The target is a KTSC domain containing protein, and the binder is an antibody Fv. The site is a patch of strands and loops where aliphatic side chains and tyrosines lie among a few polar and acidic groups.

Target sequence: MAHYAYLQNQIVVDIIVGKDENELIDGLDPETYYAIGTPYTVKRTSYNGRIRYNYAGIGYVYDSIRDAFIPPKCHDEAVIDEATCRWTCANSDHDVVFPE

Starting design: VH: QVQLVQSGAEVKKPGSSVKVSCKVSGGSILNFAVNWVRQAPGQGLEWMGRILTVAGLTNYAQKFQGRVTITADESTSTAYMELSSLRSEDTAVYYCARQERPSGFDIWGQGTMVTVSS VL: DIQMTQSPSSLSASVGDRVTITCQASQDVLPLFNWYQHKPGKAPNLLISDASYLQTGVPSRFSGSGSGTHFTFTISSLQPEDIATYYCQHYNVLFLRTFGQGTKLEIK

The two are predicted to dock like this:
């Protein structure tokens, strides 16, 4: 089983559990299949953050250029770390805790 | 620290409406979903609906569809839950709760007692 | 819709006892399954996420496990402060959230 994020205008609006990414459903990959009958785009995410940089959360943004789920920006001066696709800033109170 | 602070207790008559507020402090209401959960006396927790303000998206439990309206005001960082056509069965404590990850509601408001009586 | 059946509805146990609470789903589910503690006069408190992940600051005597249709929550050694009602919650349906009916835990 794998996790799938539903996107509205590149914003993660919900996450479901579905079939593994390599299983076909009626001849379709799961991202295509789970989008049928919905107005949403579907992108696979993983609990351990091994795909698309980060485990998607509700309110995250999918960046199509980086192919990444990016958490909400902590403040306007925050700078993205290109290696992790996470925000960095001088204020440690803004650090997001990510699962291992 | 993000905190959710709710409006005070209310006493309402059957057939009226109630609007409970939930102010987000220490963070932005744009960064997470706000969920609404109630508990009637002697009953369990009951999910009512949610708003994800950044996406302009609301979702309601089927039981409350048509009676509940969940809104938010970004400028005041405040979510609202309005329940109309009140009945005595709507007497409950109403909570707002943050969901930032799919793994649960991690921060809760203090609760708002709504009493519906003649 | 997925139905959640939480059991028992109430439980009385002594300090130091091992306590087990279960939730059963009507369909095979994955571990988007959470456990909350609710004490009178307080807001609910998230203890365990994704079936088994203990939240920060939650004592290690609390644990969760399960997969498929059967999920368990355990207190390894019951303490007086653990008097509460406990709820499971499931998120395996787009936009829908469902709580179990609750288990009221009392100390003998």
């Amino acid at each position: 089983m794998a996790h799938y994020a539903y996107l509205q205008n590149q914003i993660v609006v919900d996450i479901i559990v579905g079939k593994d990414e390599n299983e076909l459903i009626d001849g379709l990959d799961p991202e295509t299949y789970y989008a049928i009958g919905t107005p949403y785009t579907v992108k696979r995410t993983s609990y351990n953050g091994r795909i698309r940089y980060n485990y998607a959360g509700i309110g995250y943004v999918y960046d199509s250029i980086r192919d990444a789920f990016i958490p909400p920006k902590c403040h306007d001066e925050a700078v993205i770390d290109e290696a992790t696709c996470r925000w960095t800033c001088a204020n440690s109170d803004h650090d997001v805790v990510f699962p291992e | 620290q993000v905190q959710l602070v709710q409006s005070g207790a209310e006493v309402k008559k059957p057939g009226s409406s109630v609007k409970v507020s939930c102010k987000v402090s220490g963070g932005s209401i744009l960064n997470f979903a706000v969920n609404w959960v109630r508990q009637a006396p002697g009953q369990g927790l009951e999910w009512m609906g949610r708003i994800l303000t950044v996406a302009g998206l609301t979702n309601y439990a089927q039981k409350f569809q048509g009676r509940v309206t969940i809104t938010a005001d970004e400028s005041t960082s405040t979510a609202y839950m309005e329940l109309s056509s009140l009945r005595s069965e709507d007497t409950a404590v109403y909570y707002c709760a943050r969901q930032e990850r799919p793994s649960g509601f991690d921060i809760w408001g203090q609760g708002t007692m709504v009493t519906v009586s003649s | 819709d997925i139905q959640m059946t939480q059991s028992p509805s109430s439980l009385s146990a002594s300090v130091g006892d091992r306590v087990t609470i279960t939730c059963q789903a009507s369909q095979d589910v994955l571990p988007l399954f959470n456990w909350y503690q609710h004490k009178p006069g307080k807001a609910p408190n998230l203890l365990i996420s994704d079936a088994s992940y203990l939240q920060t600051g939650v004592p290690s005597r609390f644990s969760g496990s399960g997969s498929g249709t059967h999920f368990t929550f355990t207190i390894s050694s019951l303490q007086p402060e653990d008097i509460a009602t406990y709820y499971c919650q499931h998120y395996n349906v787009l936009f829908l959230r469902t709580f179990g009916q609750g288990t009221k835990l009392e100390i003998k």

All structures and effects on binding here are computed, not measured, and may be mistaken. Numbering runs sequentially along each chain, not by an antibody scheme. Binder residues are marked heavy or light, and the others belong to the target. Each variant is made from the best design so far, the working design, and compared with it.

We begin with light F95->W in CDR-L3, where phenylalanine rests against V13, D14 and Y40 and makes a backbone hydrogen bond to D14. The predicted effect is weaker affinity. Tryptophan keeps the three neighbors but loses the bond, and light L94 leaves Y6. The larger ring may nudge the loop out of place.

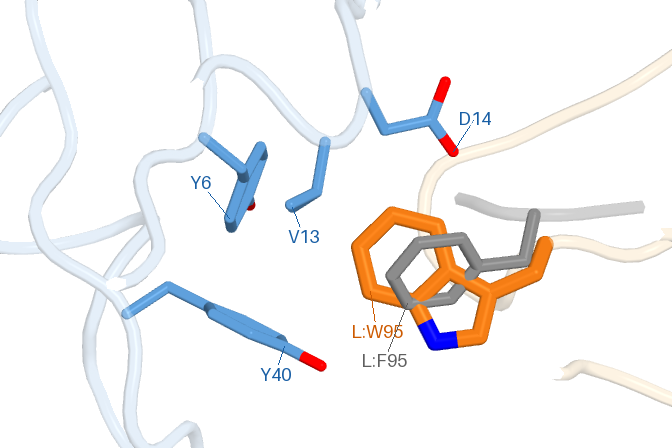
Light F95->W near Y6, V13, D14 and Y40, with the old side chain gray, the new one orange and target residues blue. In every panel, a dashed line is a polar contact in that particular model; the description keeps to bonds found in a majority of the models.

Heavy R101->Y replaces a CDR-H3 arginine that hydrogen-bonds to Y60. This variant is predicted to bind much worse. Tyrosine bonds to target H3 and Y55 and touches I15, but the Y60 bond goes and the binder shifts, losing contacts with P72 and V17. New local contacts apparently cannot pay for disturbing the wider interface.

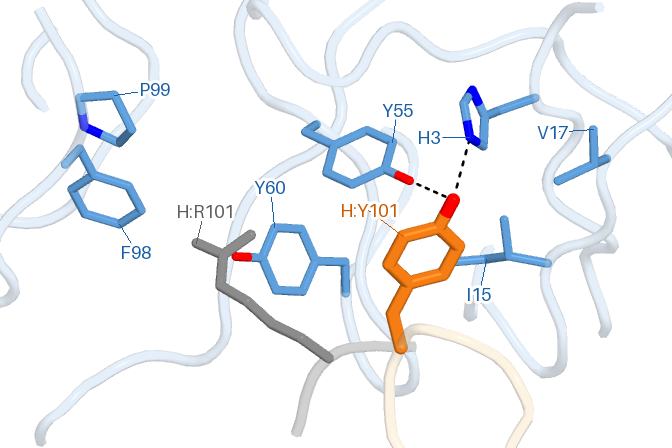
Heavy R101->Y with target H3, I15, Y55 and Y60.

Light Y53->R changes a CDR-L2 tyrosine that only grazes Y47. Given this edit, the binder is expected to bind worse. Arginine does lie against Y47, but light L30 leaves V17, light L94 leaves Y6, and light F95 loses its bond to D14. The cost may lie in these distant changes.

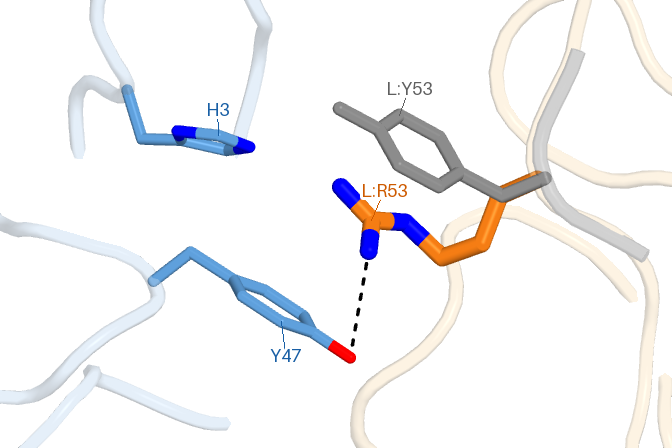
Light Y53->R near target H3 and Y47, with the old binder overlaid on the new pose.

Light L32->F comes paired with light Y53->T. The leucine, in CDR-L1, touches V17, while the tyrosine skims Y47. Predicted affinity stays about the same. Phenylalanine spreads across I15, I16 and V17, threonine makes no lasting contact, and light L30 leaves V17. Gains and losses may cancel.

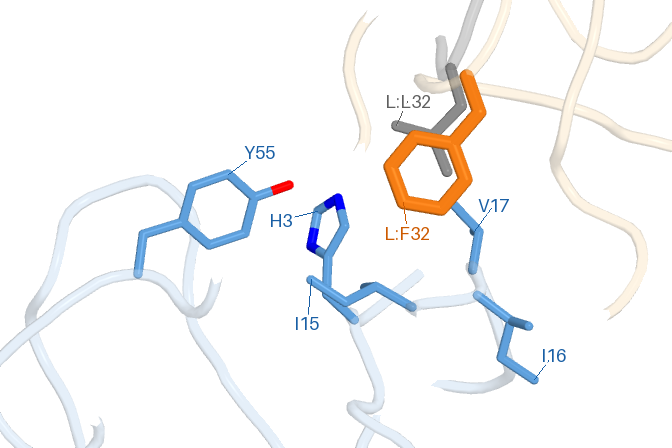
Light L32->F with I15, I16 and V17.

Light L32->N is combined with light V93->F, replacing the leucine against V17 and a CDR-L3 valine that brushes D14. The variant is predicted to bind better, and both edits enter the working design. Asparagine still touches V17 and adds a hydrogen bond to its backbone, while light D50 gains contact with V17 and a bond to target H3. Phenylalanine finds no stable partner. An amide suits exposed strand backbone, so asparagine is a plausible cause, though the pair does not separate the two edits.

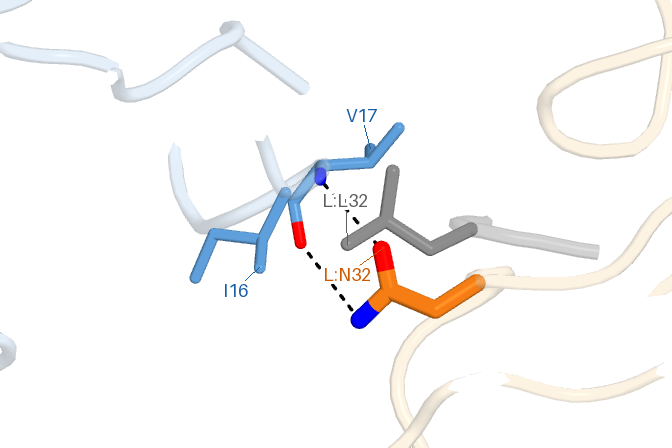
Light L32->N beside I16 and V17, with the old binder overlaid on the new pose.

Heavy R101->K and heavy S103->G both alter CDR-H3. The arginine now lies against Y55, G57 and P99 as well as bonding to Y60, and the serine just reaches I15. With these edits, the binder is expected to bind worse. Neither replacement holds a contact, and light D50 loses target H3. Lysine keeps the charge but lacks arginine's flat, hydrogen-bonding guanidinium group, which may matter, though glycine could also loosen the loop.

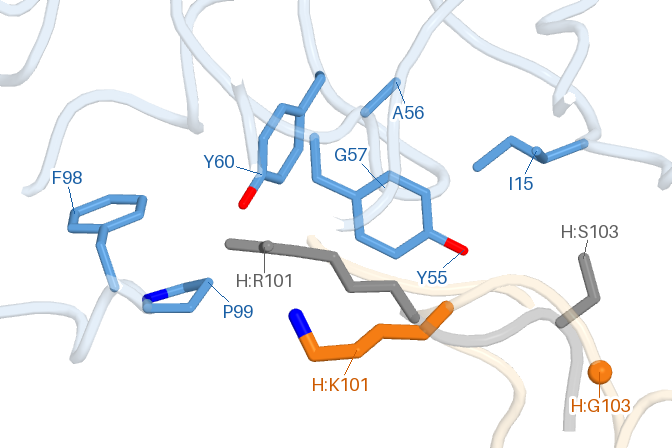
Heavy R101->K and heavy S103->G with I15, Y55, G57, Y60 and P99.

Heavy S103->D accompanies light L94->R. The serine has slight contact with I15, and the CDR-L3 leucine nestles against Y6, D14 and Y40. Predicted affinity falls sharply. Aspartate finds no partner, arginine bonds to the backbone of G37 instead of the leucine's neighbors, and light F95 loses its D14 bond. Lost nonpolar packing is a likely contributor, but either new charge could be costly.

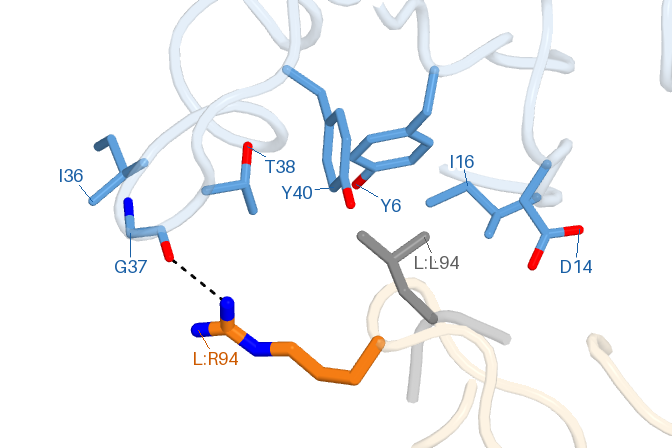
Light L94->R with Y6, D14, G37 and Y40.

Light Y53->L is paired with light L94->F. In the working design, the tyrosine touches target H3 and Y47, and the leucine sits against Y6, D14 and Y40. This variant is predicted to bind worse. The new leucine keeps only Y47, and phenylalanine merely skims G37 and T38. Both edits give up packing, so either could be responsible.

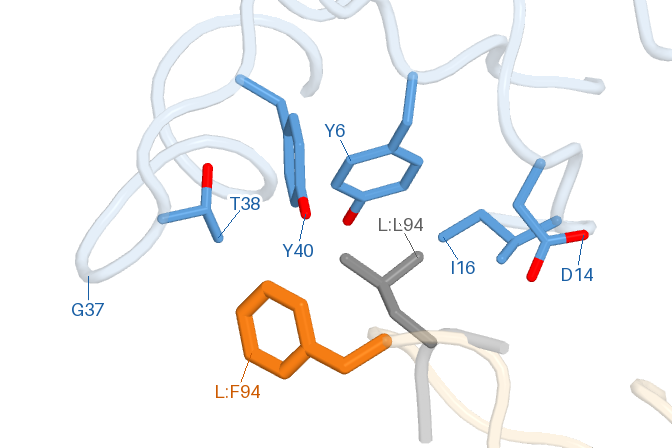
Light L94->F with Y6, D14, G37, T38 and Y40.

Light L94->V, made alone, shortens that same side chain against Y6, D14 and Y40. With valine, the binder is expected to bind worse. The new side chain makes no lasting contact, and heavy Q99 and heavy E100 both let go of I58. Valine seems too short to fill the space.

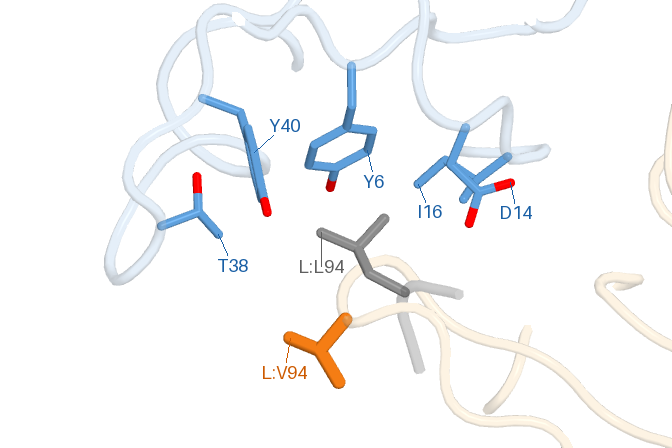
Light L94->V with Y6, D14 and Y40.

Light L94->Q offers those three neighbors a polar side chain. Affinity is predicted to weaken. Glutamine settles on none of them, and the bonds from light F95 to D14 and light D50 to target H3 disappear. Taken together, the replacements suggest that this spot needs both leucine's shape and its hydrophobicity. All four also bring a bond from heavy Q99 to D14, which evidently does not compensate.

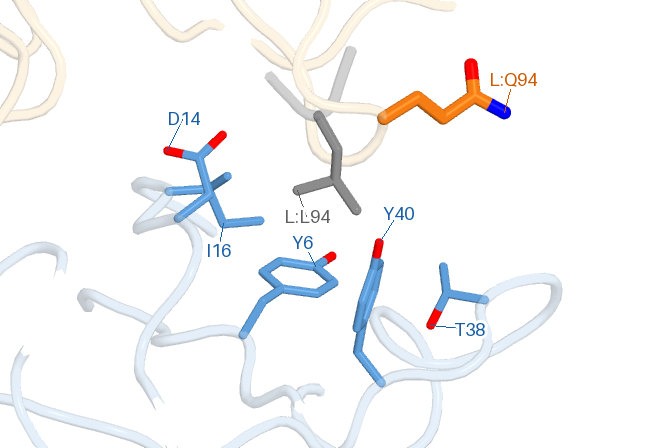
Light L94->Q with Y6, D14 and Y40.

Light N32->F replaces the asparagine that touches V17 and bonds to its backbone. The variant is predicted to bind far worse. The ring contacts M1 and V17 but cannot make the bond, while light L30 leaves G18 and light P31 leaves M1 and V17. This single edit supports the inference that asparagine contributed to the earlier gain: a well-placed amide seems to serve better here than nonpolar bulk.

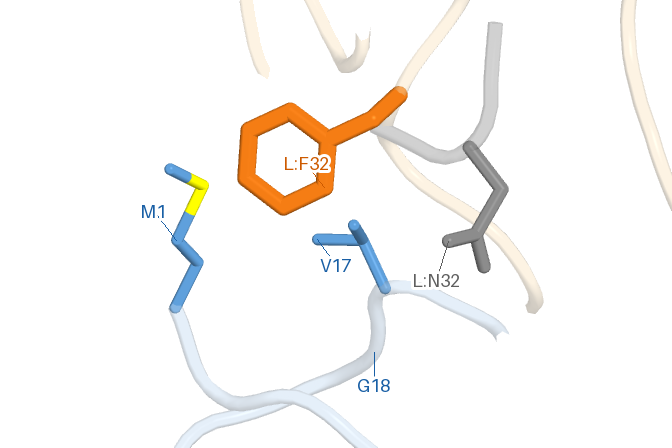
Light N32->F with M1, V17 and G18, with the old binder overlaid on the new pose.

Heavy R50->T and light R97->Y change two arginines. The first, in CDR-H2, bonds to the backbone of V13, and the second, in CDR-L3, forms a salt bridge with D14. Given both edits, the binder is expected to bind much worse. Neither replacement engages the target, and light L94 and light F95 lose interactions with D14 too. The arginines probably secure this stretch of strand, though their separate shares are unknown.

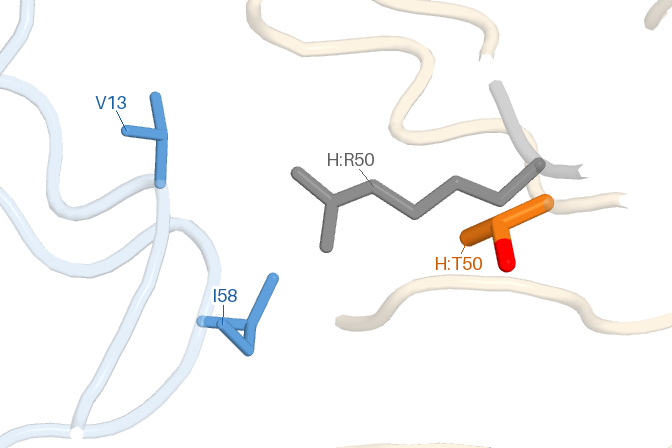
Heavy R50->T with V13 and I58.

Heavy E100->Q changes a CDR-H3 glutamate whose backbone hydrogen-bonds to that of I58. Predicted affinity improves, and the edit joins the working design. Glutamine keeps the bond and adds no contact, while light N32 loses its packing against V17, so the contacts do not explain the gain. Removing a negative charge may ease repulsion from target D95.

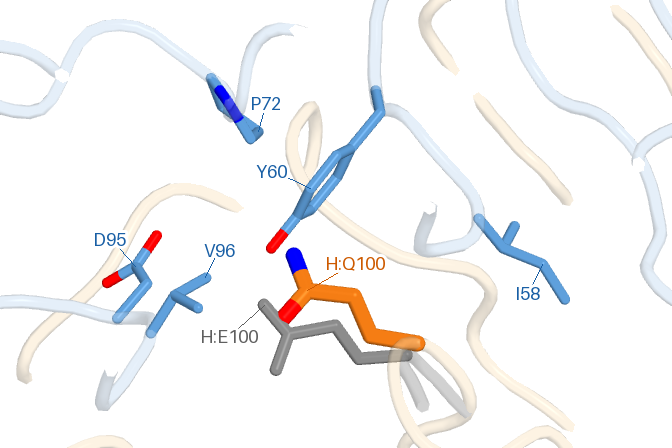
Heavy E100->Q with I58, Y60 and D95.

Heavy R50->L comes with light P31->V. The arginine holds the V13 backbone, and the CDR-L1 proline touches M1 and V17. This variant is predicted to bind much worse. Valine keeps both neighbors, but leucine makes no stable contact, and the light chain loses contacts with Y34 and target H3. The missing arginine bond is again a suspect, although losing proline may also relax CDR-L1.

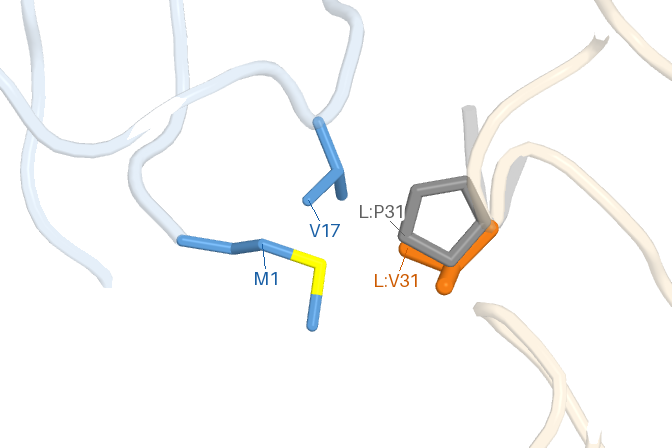
Light P31->V with M1 and V17.

Heavy L57->F enlarges a CDR-H2 leucine resting on V13. With this edit, the binder is expected to bind far worse. The ring keeps V13 and reaches Y40, and heavy R50 gains a salt bridge to D14, yet light L94 leaves Y6 and D14, and light Y53 leaves Y47. The added bulk may crowd CDR-L3 out of position.

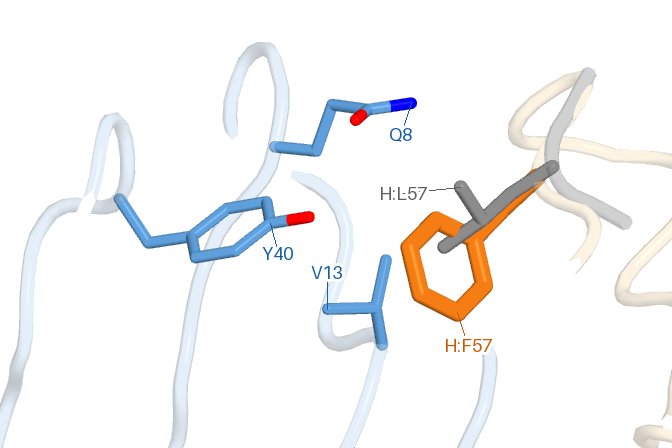
Heavy L57->F with Q8, V13 and Y40.

The best design overall carries light L32->N, light V93->F and heavy E100->Q. It is predicted to bind far better than the start, with a confidently modelled interface.

Final design: VH: QVQLVQSGAEVKKPGSSVKVSCKVSGGSILNFAVNWVRQAPGQGLEWMGRILTVAGLTNYAQKFQGRVTITADESTSTAYMELSSLRSEDTAVYYCARQQRPSGFDIWGQGTMVTVSS VL: DIQMTQSPSSLSASVGDRVTITCQASQDVLPNFNWYQHKPGKAPNLLISDASYLQTGVPSRFSGSGSGTHFTFTISSLQPEDIATYYCQHYNFLFLRTFGQGTKLEIK

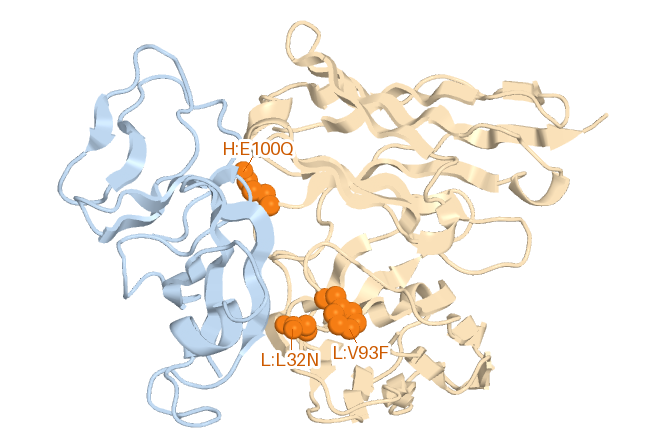
The final complex, with the target pale blue, the binder pale orange and side chains that differ from the start as orange spheres.

The predictions favor a binder that grips the target strand from V13 to V17 through hydrogen bonds and closely fitted packing. They favor asparagine at light 32 for the V17 backbone, and arginines at heavy 50 and light 97 for the V13 backbone and D14, though those arginines are tested only in paired edits. Around them, the preferred side chains are leucine at heavy 57 on V13, leucine at light 94 against Y6 and Y40, and phenylalanine at light 95. Toward I58 and Y60, neutral glutamine suits heavy 100 and arginine suits heavy 101.

The changes to avoid are larger rings at heavy 57 or light 95, shorter, bulkier or polar replacements at light 94, arginine at light 53, and nonpolar bulk in place of the light 32 amide. Extra local contacts tend not to help predicted binding when they displace those already holding the strand.